# Designing a two-helix minibinder against an Lapillicoccus MOSC domain-containing protein

The target is the MOSC domain-containing protein from Lapillicoccus; the sequence shown may be one domain of it.

Target sequence: MPPRCGRTAGRARGHYAADVASVTSILIYPDQGEPGQALESAGVGEEGLDGDRRKGAPVHLVAVADYVEAWPRANVVLDLEPEALSALIGRRLRIGDVELQVTGPAKSCPGVYADVPVPGTLGVGDEVEVGVPDPRA

Starting binder, 64 residues: DDDELDILIELIKKILIRIYRFIRRNRSSGLSRAIRKIARALLQAFQRLVWKKRKKKKDDDDDQ

Modelled complex:
């Protein structure tokens, strides 16, 4: 069997575009007011990352430049520009086994919030795939 | 000690921003892949420095 080469494997073709970022860091904050814990991989349920404090949004994503500038208590640090991350509001993402629905900007800090329509596991180095909107919207 | 840590944090922040800008501009390059590994290591070291500074503040302000 020859390896896949050239373009894309067929499954992601209809629903997800080429990767636009990768996961640089994964963080949870089990205790209010404490420093976070960096993880190499994390389970993500409908209520957020395993071990994270429950908060208003299940997942908080942040661009790496905003992360190092402001150090928000975000869960997933992504290797993309802040504007590119903001442009994902309203979009569906796949990271590892997890699917996220980006719901809106964080209110008092940088980044965006997301719900978790498909639970799973994500890890550092996983590529972010962006869902393609249904043309019949 | 706090001044030295603040200076180091600002320096590392600037370095990281430049590194990730390079990675974004050259995403498909093999060199970019190697540099990304170095950047992750630097980010992890930087996270420890920032958390160390925040832990000093939090010792006065523990959660209930």
């Amino acid at each position: 069997m020859p390896p896949r080469c050239g373009r894309t494997a067929g499954r992601a073709r209809g629903h997800y575009a080429a990767d636009v970022a990768s996961v640089t860091s994964i963080l949870i904050y089990p205790d209010q007011g404490e420093p976070g814990q960096a993880l190499e991989s994390a389970g993500v349920g409908e209520e957020g990352l395993d071990g994270d404090r429950r908060k208003g949004a299940p997942v908080h994503l942040v661009a790496v430049a905003d992360y190092v500038e402001a150090w928000p208590r975000a869960n997933v640090v992504l290797d993309l520009e802040p504007e590119a991350l903001s442009a994902l509001i309203g979009r569906r993402l796949r990271i590892g086994d997890v699917e996220l629905q980006v719901t809106g900007p964080a209110k008092s800090c940088p980044g965006v919030y997301a719900d978790v329509p498909v639970p799973g596991t994500l890890g550092v180095g996983d590529e972010v795939e962006v869902g393609v909107p249904d043309p019949r919207a | 000690d706090d001044d030295e840590l603040d200076i180091l944090i600002e320096l590392i922040k600037k370095i990281l921003i430049r590194i990730y800008r390079f990675i974004r501009r050259n995403r498909s390059s093999g060199l970019s892949r190697a540099i990304r590994k170095i950047a992750r290591a630097l980010l992890q070291a930087f996270q420890r420095l920032v958390w160390k500074k925040r832990k000093k503040k939090k010792d006065d302000d523990d959660d209930q």

Every structure and every outcome below comes from computation; none has been measured in a laboratory.

## Helix 1 beside D79 and E81

Trial 1 makes one replacement in the starting design, R24->F. It ranks about level with the template, which stays as it is. Binder residue 24 sits on helix 1. As arginine it lies against L80 and E81 of the target and forms a salt bridge with E81. Phenylalanine still covers L80 and E81 and also reaches D79, but it has no charge to pair with E81. The likely reading is that the added packing roughly offsets the lost salt bridge.

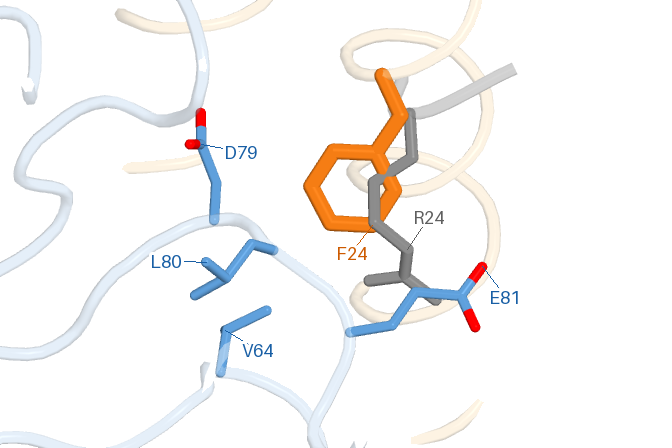
Close-up of R24->F with target residues V64, D79, L80 and E81; the old side chain is gray, the new one orange and the target's residues blue. Only one of the repeated predictions is pictured each time, with dashes for its possible hydrogen bonds; a bond that most other predictions lack is treated as absent in the text.

Trial 2 brings three replacements together: D1->S, R24->Q and L43->V. The trio ranks higher than the template and becomes the new one. Residue 1, in the loop at the start of the binder, has no steady contact with the target before or after. On helix 1, Q24 keeps packing against E81 but gives up the salt bridge. On helix 2, L43 touches T24 and Y67 of the target, while the smaller V43 keeps only T24. Elsewhere, R27 gains a hydrogen bond to the backbone of D79 and R36 a salt bridge with D19, while K13, I17 and R54 each lose a contact. With gains and losses this mixed, the contacts don't say which replacement matters.

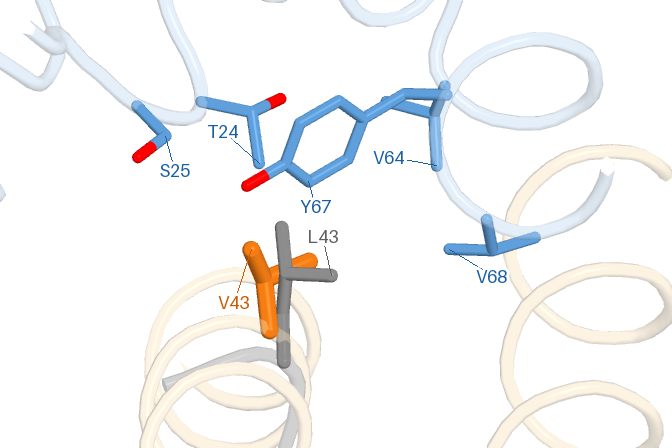
Close-up of L43->V with target residues T24, S25, V64, Y67 and V68.

## Helix 2 over W71 and G36

Trial 3 is V50->N, on helix 2. It is predicted to improve binding, and N50 is carried forward. Both side chains pack against W71 of the target, so valine's greasy contact gives way to a polar one in the same place. The binder also shifts in the model: K13 now hydrogen-bonds to the backbone of V68, R21 pairs with E81 and V43 reaches V64, while Y20 and R27 lose contacts around D79 and D19. The local contact is too similar to explain the gain, which may owe more to the shift.

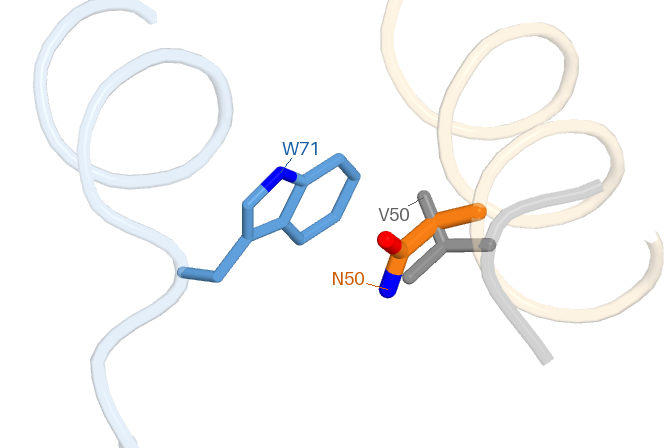
Close-up of V50->N with target residue W71.

Trial 4 is Q47->E, one turn before N50 on the same helix. The design is predicted to bind more tightly than the template and replaces it. Q47 hydrogen-bonds to S25 and Y67 and packs on Y67 and W71. After another shift in the modelled pose, E47 hydrogen-bonds to Y67, W71 and the backbone of G36, and packs on L27, G36 and W71. A plausible reason is that a charged carboxylate makes stronger hydrogen bonds here than a neutral amide. Around it, L16 gains V68 and Y20 regains D79, while V43 loses T24 and R40 loses V124.

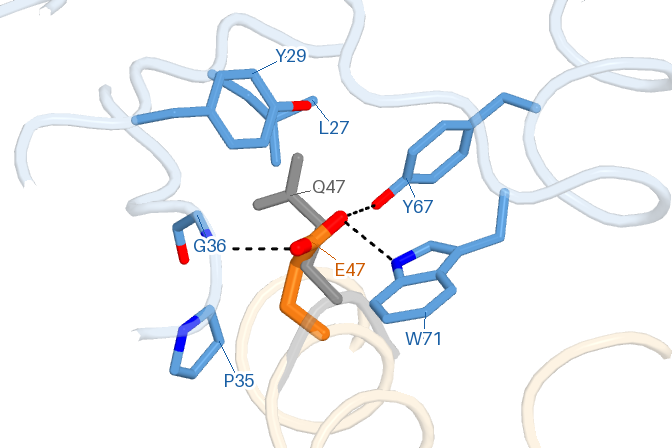
Close-up of Q47->E, with the old binder laid onto the new pose and target residues L27, Y29, P35, G36, Y67 and W71.

## Helix 2 against A38, L39 and E40

Trial 5 combines I17->L, G30->R and R40->L. Together they rank far lower, and the template is kept. In the template, I17 on helix 1 packs on V68 of the target, and G30, near the start of helix 2, has no steady contact. R40, on helix 2, packs on A38, L39 and E40, hydrogen-bonds to the backbone of A38 and forms a salt bridge with E40. Leucine at 40 could do none of the polar work, but the trio can't show whether that is the cause. The model finds no trustworthy placement for this variant, so its new contacts can't be read.

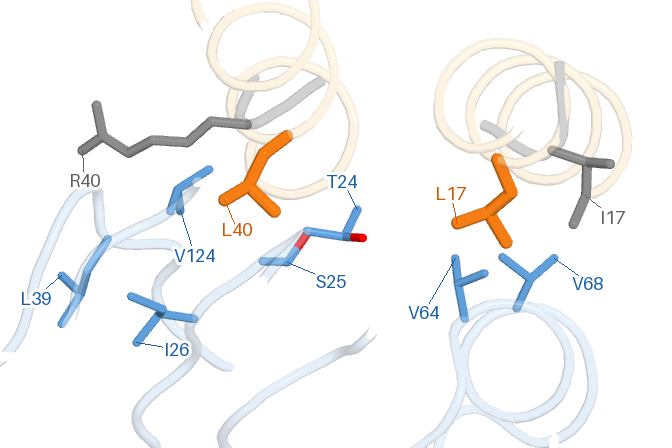
Close-up of R40->L and I17->L, with the variant laid onto the earlier design's pose and target residues T24, S25, I26, L39, V64, V68 and V124.

Trial 6 tests Q24->M, R40->L and R48->S. Predicted binding is greatly impaired, and the template stays. Q24 hydrogen-bonds to the backbone of D79 on the target, a role methionine's side chain is poorly suited to. R40 holds the A38 to E40 stretch as before, and R48, on helix 2, packs on P35. All three positions give up polar or charged groups, which may be the trouble, but nothing here separates them. Again the variant has no reliable modelled position.

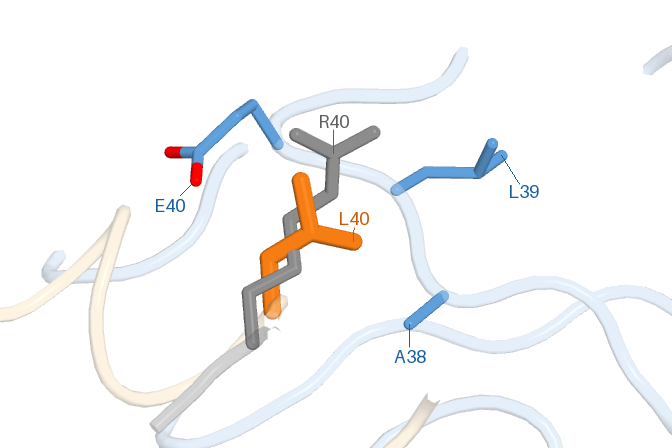
Close-up of R40->L, with the variant laid onto the earlier design's pose and target residues A38, L39 and E40.

## Helix 1 along V64 and V68

Trial 7 is I17->V alone. It ranks lower than the template, which is retained. I17 packs on V68 of the target; V17, one carbon shorter, makes no steady contact. The loss of greasy contact is the simplest explanation. Nearby, Y20 picks up a hydrogen bond to S25 but stops packing on D79.

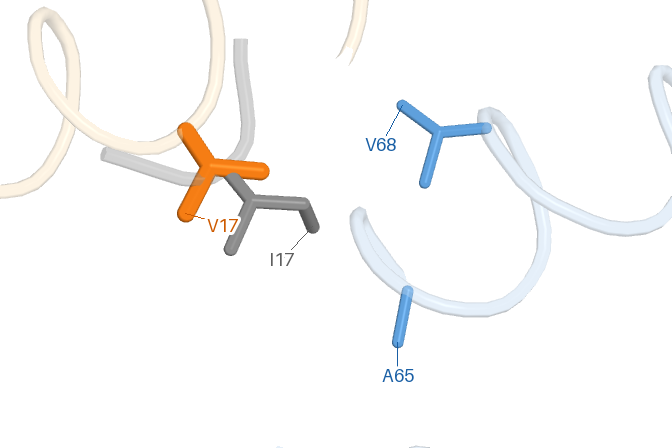
Close-up of I17->V with target residues A65 and V68.

Trial 8 pairs Y20->V on helix 1 with R40->Y on helix 2. The pair is predicted to bind much more weakly, so the template is unchanged. Y20 packs on V64 and D79 of the target, and R40 keeps its hydrogen bond to the backbone of A38 and its salt bridge with E40. Tyrosine at 40 carries no positive charge for E40, a possible cause, though the pair doesn't isolate it. The variant's own pose is too uncertain to read.

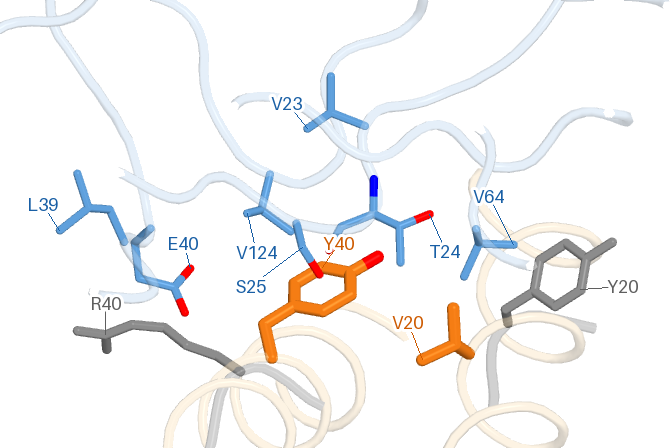
Close-up of R40->Y and Y20->V, with the variant laid onto the earlier design's pose and target residues V23, T24, S25, L39, E40, V64 and V124.

## From the interhelix loop back to W71

Trial 9 is R27->E, in the loop joining the two helices. Predicted binding is essentially unchanged, and the template keeps R27. That arginine makes only glancing contact with D19, A21, S22, D79 and E127 of the target. Glutamate places a negative charge near E127, which should be unfavorable, but the position is probably too loosely engaged for it to count for much. Y20 again trades its packing on D79 for a hydrogen bond to S25.

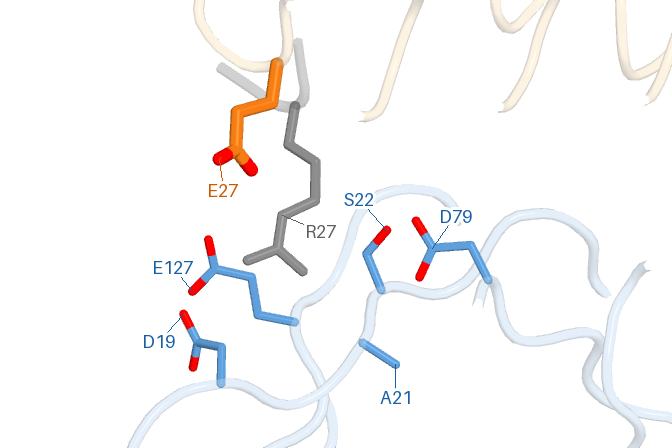
Close-up of R27->E with target residues D19, A21, S22, D79 and E127.

Trial 10 is E47->R. The change is predicted to diminish binding severely, and E47 stays in the template. E47 hydrogen-bonds to Y67, W71 and the backbone of G36. R47 finds hydrogen bonds to the backbone of P35 and G36 and packs on L27 and Y67, but it loses its hydrogen bonds to the Y67 and W71 side chains and its packing on W71. Reversing the charge probably doesn't suit that pair of aromatic partners. The pose also moves, costing L16 and I17 their contacts with V68.

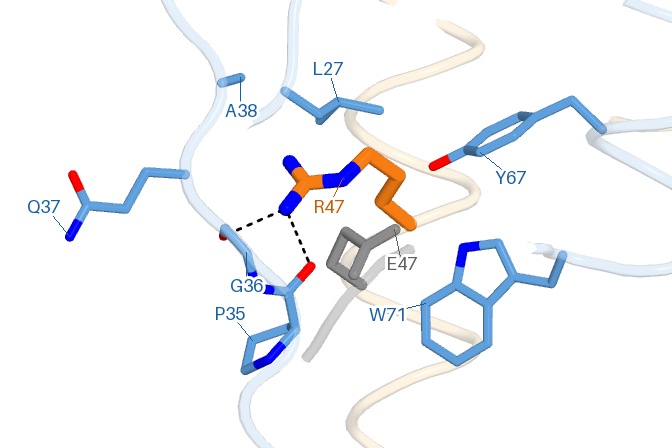
Close-up of E47->R with target residues L27, P35, G36, Q37, A38, Y67 and W71.

Trial 11 is R40->L on its own. It ranks far lower, and the template keeps its arginine. This isolates the replacement seen in two earlier groups: in this template, R40->L is enough by itself to cause a large predicted loss. Leucine can't form the salt bridge with E40 or the hydrogen bond to the backbone of A38, which is the likely reason. No dependable pose emerges for the variant.

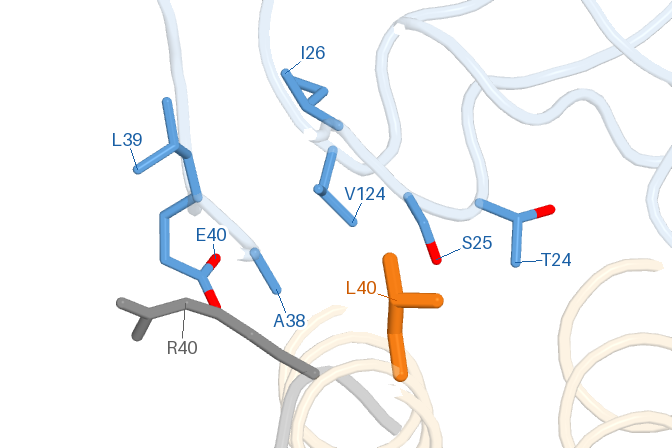
Close-up of R40->L, with the variant laid onto the earlier design's pose and target residues T24, S25, I26, A38, L39, E40 and V124.

Trial 12 joins R27->K in the loop with N50->D on helix 2. Predicted binding drops sharply, and neither replacement is kept. K27 has no steady contact, little different from the light touch of R27. N50 packs on W71 of the target, whereas D50 hardly reaches it. A charged group beside W71's broad greasy face may be a poor match, but the two replacements are not separated. The pose shifts as well, and R40 swaps its hydrogen bond to the backbone of A38 for one to the backbone of T24.

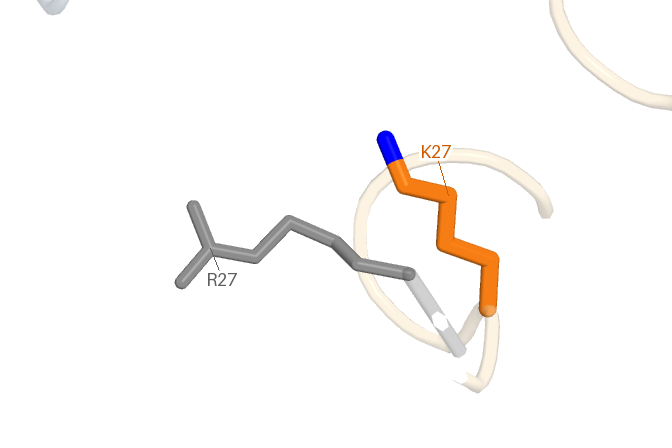
Close-up of R27->K, with the old binder laid onto the new pose and no target residue near enough to be drawn.

## Helix 2 from V124 to G36

Trial 13 combines R36->K and Q44->H, both on helix 2. The pair ranks lower than the template, which carries on. R36 packs on V124 and G125 of the target; K36 instead forms a salt bridge with D79. Q44 hydrogen-bonds to the backbone of G36 and A38, while H44 only grazes E40. The lost hydrogen bonds may outweigh the new salt bridge, although the pose shifts and R40 also lets go of A38.

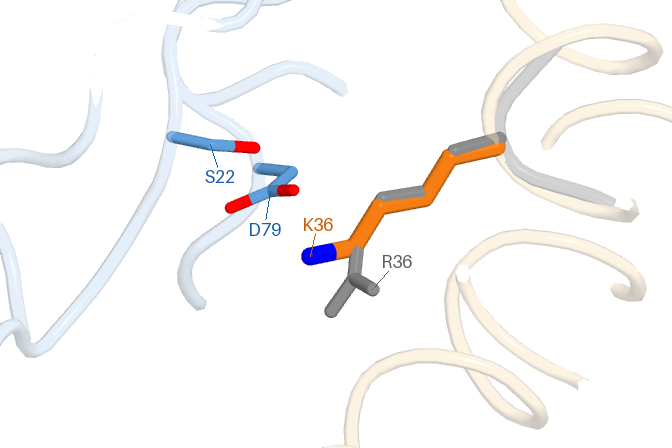
Close-up of R36->K, with the old binder laid onto the new pose and target residues S22 and D79.

Trial 14 is E47->V. It is predicted to impair binding badly, and the template stands. Valine can't replace E47's hydrogen bonds to Y67, W71 and the backbone of G36, so those polar partners are probably left unsatisfied. The model offers no credible pose from which to read V47's contacts.

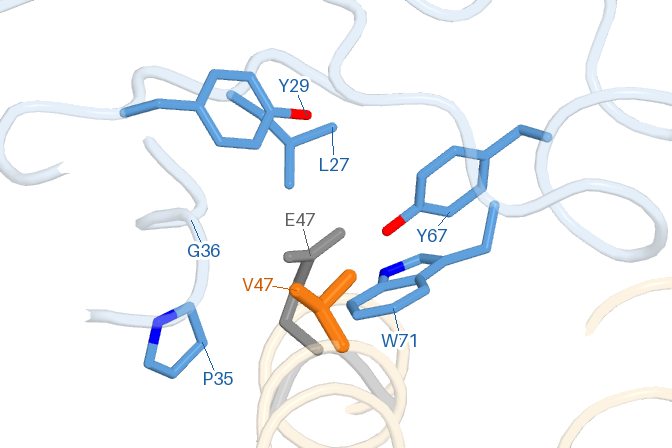
Close-up of E47->V, with the variant laid onto the earlier design's pose and target residues L27, Y29, P35, G36, Y67 and W71.

## Both helices around D79 and T24

Trial 15 pairs Y20->V with Q24->K on helix 1. The pair is predicted to boost binding, and both replacements enter the template. V20 still packs on V64 and D79 of the target, despite being much smaller than tyrosine. K24 keeps the hydrogen bond to the backbone of D79 and adds packing on that residue. Lysine's positive charge suits the acidic D79, a reasonable explanation, but the two replacements can't be credited separately. I17 also gains V64, while L16 loses V68.

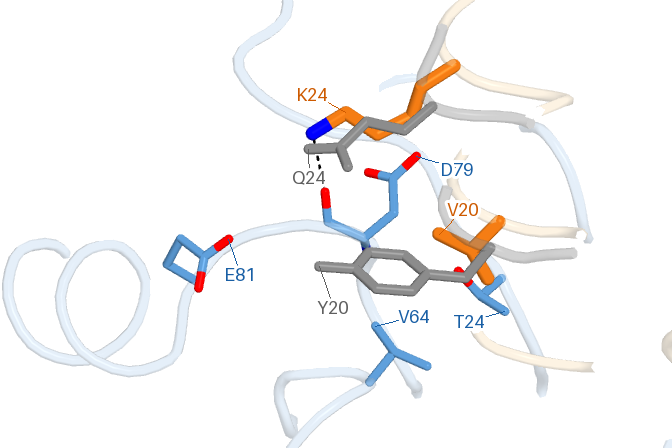
Close-up of Y20->V and Q24->K with target residues T24, V64, D79 and E81.

Trial 16 makes three replacements on helix 2: A34->T, A39->I and R40->L. The result is on a par with the template, which is left alone. Position 34 has no steady contact either way. I39 gains packing on T24 of the target, and L40 still packs on A38, L39 and E40 but loses the hydrogen bond to the backbone of A38. The new greasy contact from I39 may make up for that loss, though the changed template could matter too.

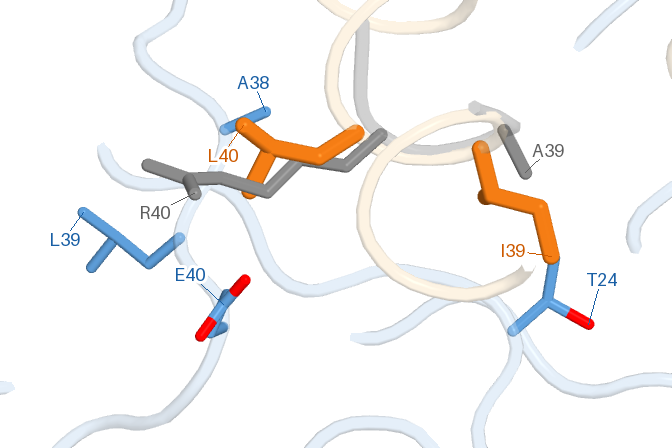
Close-up of R40->L and A39->I with target residues T24, A38, L39 and E40.

The best design is therefore the template from trial 15, which ranks far higher than the starting design and has a confidently predicted interface.

Final binder: SDDELDILIELIKKILIRIVRFIKRNRSSGLSRAIRKIARALVQAFERLNWKKRKKKKDDDDDQ

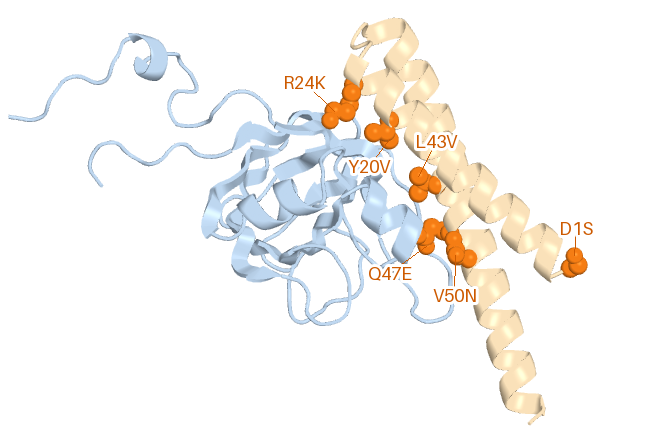
The whole final complex, with the target pale blue, the binder pale orange and the side chains that differ from the start shown as orange spheres.

## What this target wants from a binder

The predictions favor a polar anchor in the middle of helix 2. Position 47 gives the clearest lesson: glutamate, reaching Y67, W71 and the backbone of G36, outranks glutamine, and both arginine and valine are costly. Beside it, position 50 favors asparagine over valine against W71; aspartate looks risky, though it was tried only alongside R27->K.

Position 40 favors arginine, which holds the A38 to E40 stretch. Leucine alone is very costly in one template, yet is tolerated in a later one alongside A34->T and A39->I, so the need depends on its surroundings. Glutamine at 44, bonded to the backbone of G36 and A38, is worth keeping, with the caution that histidine was tried only together with R36->K.

On helix 1, position 17 wants a greasy side chain long enough to reach V68: isoleucine is favored over valine. Position 24 accepts several side chains, and lysine beside D79 belongs to the best design, together with valine at 20. The interhelix loop at 27 seems to matter little, since even a reversed charge there changes almost nothing.

What to avoid, then, is removing polar groups that bond to the target's loops, reversing the charge at 47, or shortening the greasy contact with V68. One loose end remains in the best design: R54 sits near R73 of the target, two like charges that no trial addresses.